Scientist: The target is a DUF2442 domain-containing protein from Bacteroidales.

Target sequence: MMKLIWVTDAKVCNGYELLVTFNDGCRNIFDCRILLEGGNALYEPLQDAKAFKEIALDGWTVTWKDGTIDVAPEFLYEKGIPVE

Starting minibinder: SIKMRWLSKFREVLAYAEGVIEVAKEKGASQRLIDFLESNRDFIISIIEELERVETPEEVKEVVDKYLPPMQEIYNSLAEILEAIQ

Predicted structure:
């Protein structure tokens, strides 16, 4: 039975990084260049730094462009680097 | 689609609830506790069915805004119960 992970808070950091807090209290630094360099056209609008900075939380994860662009909380959890 | 992404998330909560019920049965939990767990599972199912019936992104968001907080509360309650019965 797998633990469910969701994002409770997020902040844009230097460059293309996010400081993400999860429901278990863990905090990760996530480098969004992983998304931009992954070849997924969904993330192409985030090449614009102004667009990248305009994040929102939909109650489950980090989103952009009114929720049309999102990233799995499990991906942020697994591929991020723990702060503490 | 936005609808399909939210359906996937809610179905994960349902799968978690089903797993807790299975553990509770394996541990010989009281019928009272099993009934409580099953009522939470049934509530999750009803939310998924409501989400399946809506079509527009605005309708999807309305359902999600209404039910995501209680779904998260149910998950937290189920996680506490699982910890207690193991």
């Amino acid at each position: 039975m797998m633990k469910l992970i969701w994002v409770t808070d997020a902040k844009v950091c230097n460059g293309y990084e996010l400081l993400v807090t999860f429901n278990d209290g863990c905090r990760n630094i996530f480098d969004c260049r992983i998304l931009l360099e992954g070849g997924n056209a969904l993330y192409e609008p985030l090449q614009d730094a102004k667009a990248f900075k305009e994040i929102a939380l939909d109650g489950w994860t980090v989103t952009w462009k009114d929720g049309t662009i999102d990233v799995a909380p499990e991906f942020l959890y697994e591929k991020g680097i723990p702060v503490e | 689609s936005i609808k399909m992404r939210w359906l996937s998330k809610f179905r994960e909560v349902l799968a978690y609830a089903e797993g807790v019920i299975e553990v509770a049965k394996e541990k010989g939990a009281s019928q009272r506790l099993i009934d409580f767990l099953e009522s939470n599972r049934d509530f999750i199912i009803s939310i998924i069915e409501e989400l399946e019936r809506v079509e527009t992104p605005e309708e999807v968001k309305e359902v999600v805004d209404k039910y995501l907080p209680p779904m998260q509360e149910i998950y937290n309650s189920l996680a506490e119960i699982l910890e207690a019965i193991q």

All structures and binding outcomes here are predictions from modelled complexes, not measurements.

How would Q72K, in the binder's third helix, change the interaction?

Colleague: It is predicted to strengthen it. Like glutamine, lysine rests against target Trp6 and hydrogen-bonds to the backbone of target Gly59, so the contacts don't explain the gain. This mutant becomes the running best.

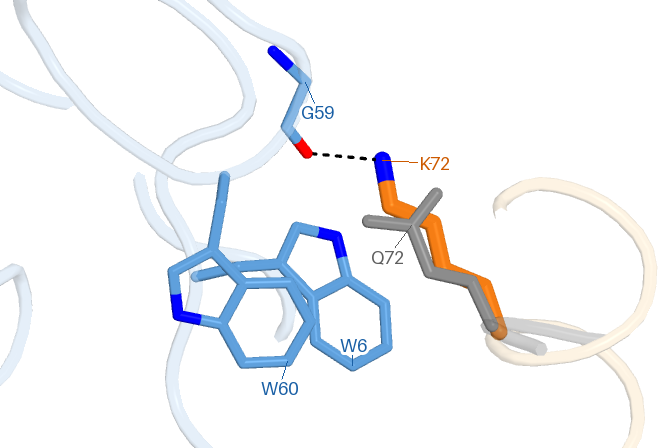
Q72K beside target Trp6, Gly59 and Trp60, with the old side chain gray, the new one orange and target residues blue. These views use one predicted model apiece and draw its polar contacts as dashes; a bond that most other predictions lack is treated as absent in the text.

Scientist: With Y75W in that helix, would the complex be more or less stable?

Colleague: Much less stable, by prediction. Binder Tyr75 lies against target Leu4 and Trp6 and hydrogen-bonds to the Leu4 backbone. Tryptophan yields no reliable binding arrangement, perhaps because it fits that space poorly.

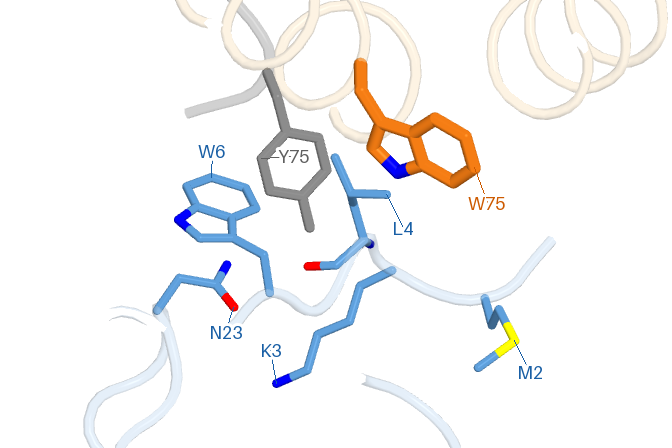
Y75W with target Met2, Lys3, Leu4, Trp6 and Asn23.

Scientist: Good or bad for binding: E12L, in the first helix?

Colleague: Good, the predictions say. Binder Glu12 sits near target Glu74, another negative charge. Leucine only grazes target Leu4, so the benefit probably comes from removing that repulsion. The swap joins Q72K in the running best.

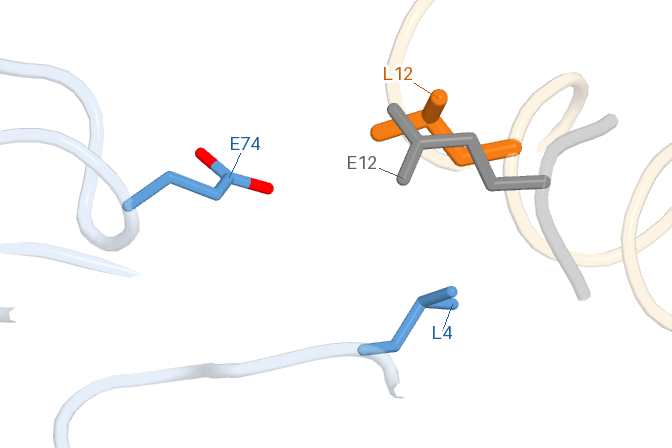
E12L with target Leu4 and Glu74.

Scientist: Is K72T a gain-of-affinity swap?

Colleague: No, predicted affinity falls sharply, and the mutant has no dependable modelled placement. Short, branched threonine probably cannot reach target Trp6 and the Gly59 backbone as lysine and glutamine do.

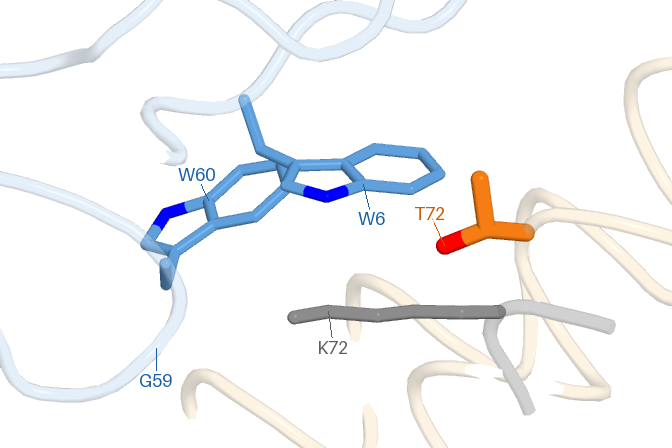
K72T with target Trp6, Gly59 and Trp60.

Scientist: True or false: Y75R binds less tightly than the running best.

Colleague: True, it is predicted to bind far less tightly. Arginine still meets target Leu4 and Trp6, but hydrogen-bonds to the Gly59 backbone instead of Leu4's. The binder shifts, gaining contacts with target Asp58 and Trp60 while its first helix loses contacts with target Met1 and Leu4. Tyrosine seems to hold the binder in register.

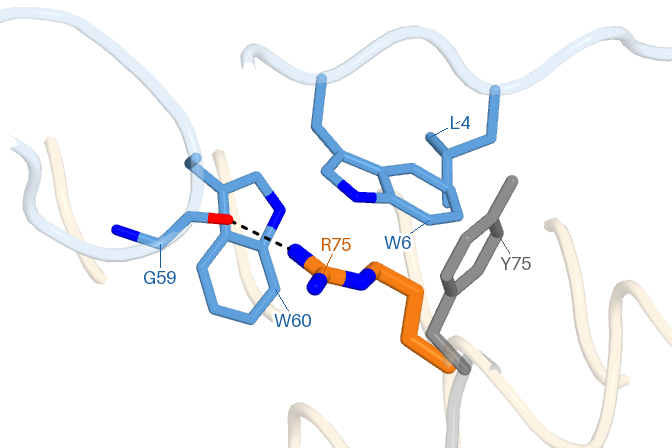
Y75R with target Leu4, Trp6, Gly59 and Trp60, the old binder laid onto the new pose.

Scientist: Would N76H, next door, impair recognition of the target?

Colleague: No, predicted recognition stays about steady. Histidine sits against target Trp6, which asparagine only brushes, but binder Tyr16 loses target Leu4. The changes may cancel, and Asn76 stays.

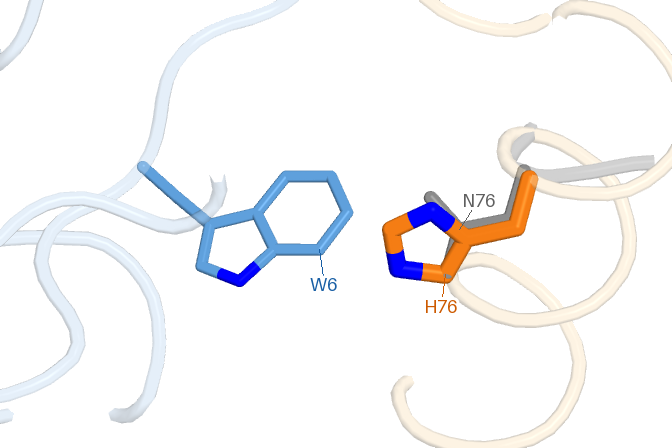
N76H with target Trp6.

Scientist: How would L12N change the interaction?

Colleague: It is expected to change little. Asparagine skims target Leu4 as leucine does, while binder Tyr16 trades target Leu4 for Met2. That supports the idea that losing the negative charge matters more than being hydrophobic. Leucine is kept.

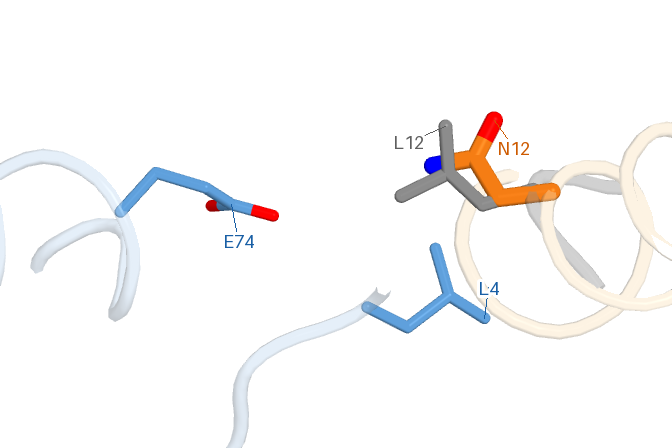
L12N with target Leu4 and Glu74.

Scientist: Would L68F, in the third helix, make the complex more or less stable?

Colleague: Far less stable in the model. Both side chains lie against target Gly59 and Trp60, but with phenylalanine, binder Val13 and Tyr16 lose target Leu4, and binder Tyr75 loses target Lys3. The larger ring may wedge the partners apart.

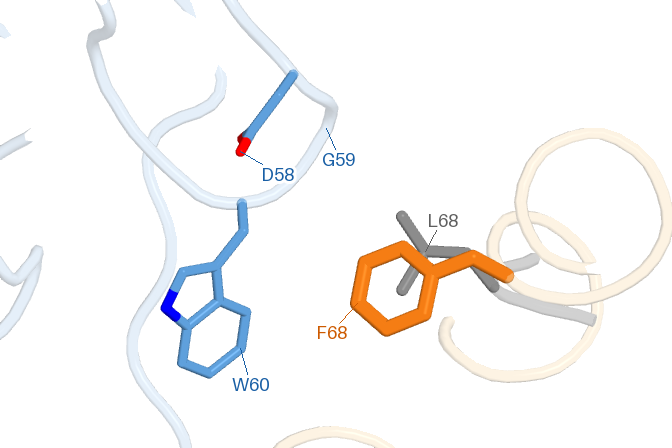
L68F with target Asp58, Gly59 and Trp60.

Scientist: Is L12Q good or bad for binding?

Colleague: Neither, as computed. Glutamine makes fuller contact with target Leu4, without an evident benefit. It is shaped much like the original glutamate but neutral, which again points to charge as the issue. Leucine remains.

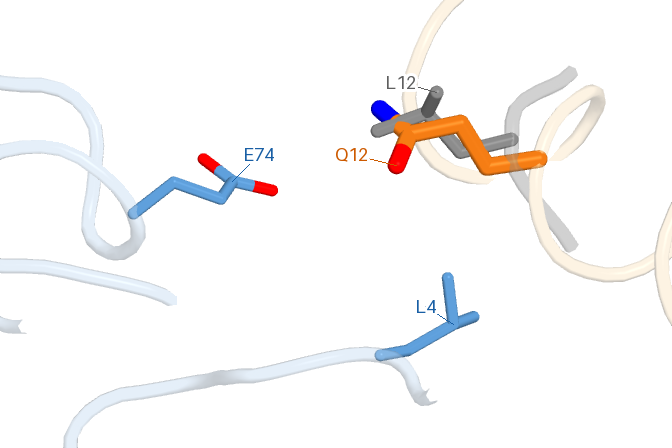
L12Q with target Leu4 and Glu74.

Scientist: Does L82I, late in the third helix, raise affinity?

Colleague: No, predicted affinity is essentially unchanged. Either isomer offers a hydrophobic surface to target Met1, although with isoleucine binder Val20 loses touch with that methionine. The running best keeps Leu82.

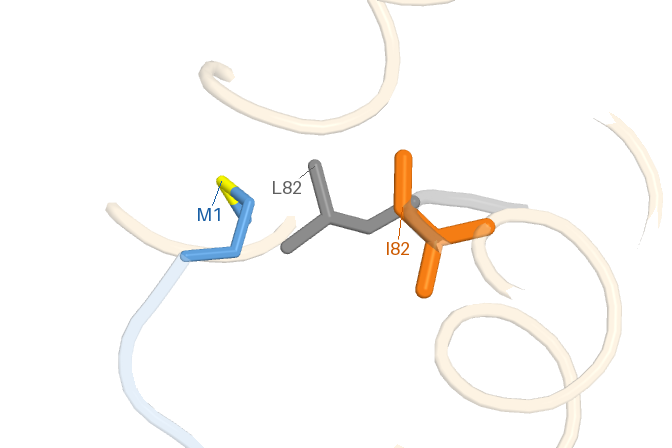
L82I with target Met1.

Scientist: True or false: R5M, early in the first helix, loosens binding.

Colleague: True, according to the prediction. Binder Arg5 forms a salt bridge with target Asp70 and a hydrogen bond to the backbone of target Gly67. Uncharged methionine makes neither and hardly reaches Asp70. Binder Leu12 settles against target Leu4, apparently too little to compensate.

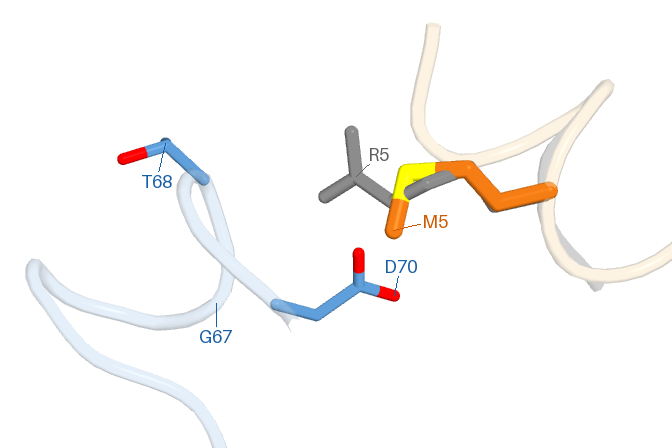
R5M with target Gly67, Thr68 and Asp70.

Scientist: Would V13E, in the same helix, impair recognition?

Colleague: Yes, modelled recognition suffers. Glutamate keeps valine's contact with target Leu4, but puts a charge against a hydrophobic side chain, which is probably costly. Binder Tyr16 picks up target Met2, while binder Leu68 loses target Trp60.

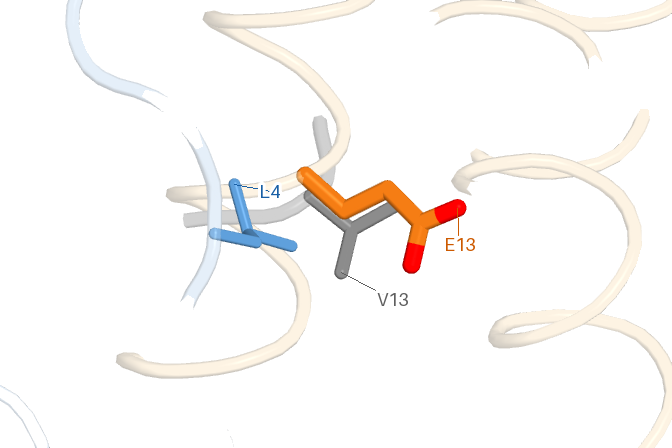
V13E with target Leu4.

Scientist: What would G19T, further along that helix, do to the interaction?

Colleague: It is predicted to weaken it. Threonine presses against target Met1, which glycine scarcely meets, but binder Val20 loses its own contact there. The added side chain may simply crowd out a better partner.

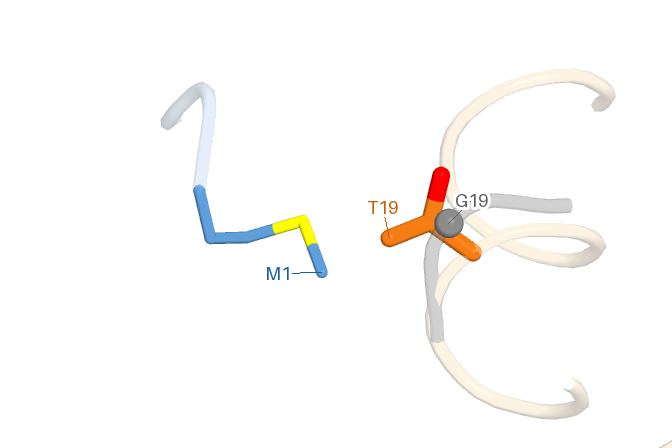
G19T with target Met1.

Scientist: With K9R in the first helix, is the complex more or less stable?

Colleague: Much more stable, by prediction. Binder Lys9 lies against target Trp60 and forms a salt bridge with target Asp70. Arginine keeps both and also bridges to target Asp58, probably because its broad guanidinium group can span the aspartates. Binder Leu12 also closes onto target Leu4. The running best now carries Q72K/E12L/K9R.

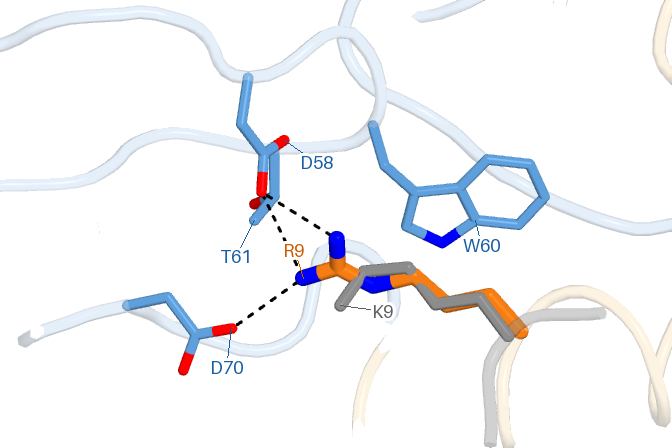
K9R with target Asp58, Trp60, Thr61 and Asp70.

Scientist: Good or bad for binding: N76D?

Colleague: Neither, the model suggests. Aspartate, like asparagine, only brushes target Trp6, so this position seems peripheral enough to tolerate a charge. Asn76 stays.

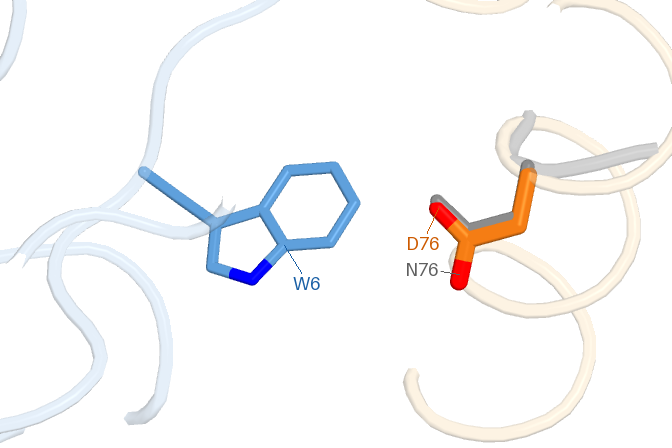
N76D with target Trp6.

Scientist: Does Y75W gain affinity in this background?

Colleague: No, predicted affinity again drops steeply. Tryptophan touches target Leu4 but gives up tyrosine's backbone hydrogen bond and its contacts with target Lys3 and Trp6. Binder Val13 and Tyr16 also lose target Leu4. An aromatic ring alone appears insufficient.

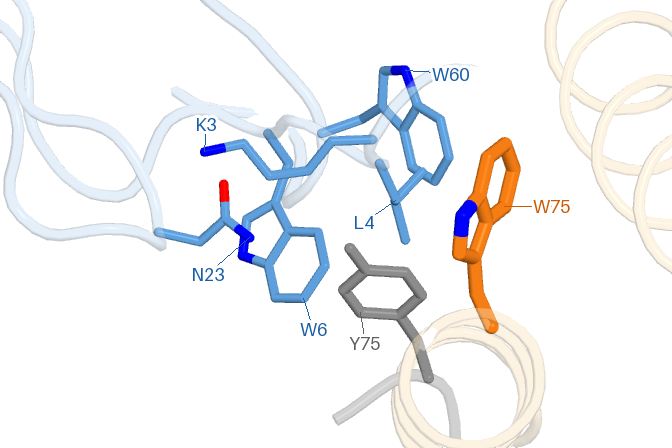
Y75W with target Lys3, Leu4, Trp6, Asn23 and Trp60.

Scientist: True or false: L12W binds less tightly than the running best.

Colleague: True, and the predicted loss is large. Tryptophan keeps leucine's contact with target Leu4 and adds target Met2, but binder Val13 and Tyr16 come away from Leu4. Its bulk probably displaces them, which the smaller neutral side chains do less.

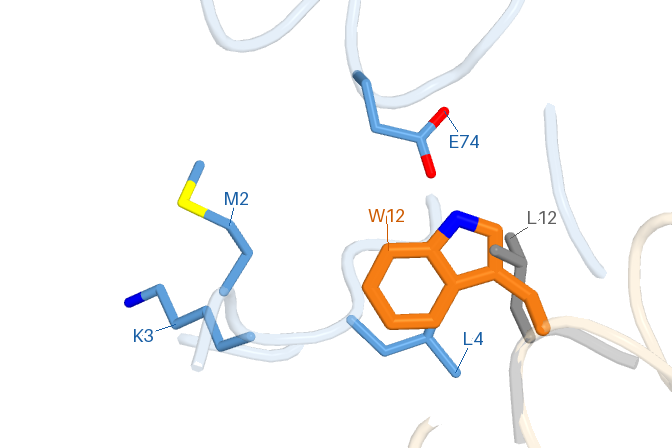
L12W with target Met2, Lys3, Leu4 and Glu74.

Scientist: Which design is best overall?

Colleague: The K9R/E12L/Q72K mutant, which has a confidently modelled interface and is predicted to bind far better than the starting design.

Final sequence: SIKMRWLSRFRLVLAYAEGVIEVAKEKGASQRLIDFLESNRDFIISIIEELERVETPEEVKEVVDKYLPPMKEIYNSLAEILEAIQ

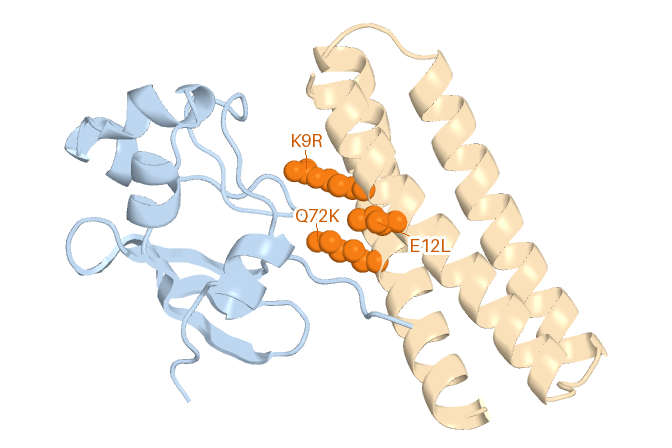
The whole final complex, with the target pale blue, the binder pale orange and side chains that differ from the start as orange spheres.

Scientist: What does this target want from a binder?

Colleague: The predictions favor arginines at binder positions 5 and 9, both pairing with target Asp70, with Arg9 also reaching target Asp58. Binder Trp6 and Leu68 lie against target Trp60, and Leu68 fares much better than phenylalanine.

In the third helix, they favor a long side chain at 72, preferably lysine, and tyrosine at 75. Each combines contact with target Trp6 and a hydrogen bond to the target's backbone.

They also favor a snug hydrophobic cover for the start of the target chain: binder Val13 and Tyr16 on target Leu4, and binder Tyr16, Val20 and Leu82 on target Met1. Binder position 12 suits a neutral side chain of modest size, 76 tolerates the swaps tried, and 82 accepts isoleucine.

They disfavor negative charge at binder positions 12 and 13, threonine at 19 or 72, and large rings replacing Leu12, Leu68 or Tyr75. On this surface, extra bulk often costs contacts that neighboring residues already make.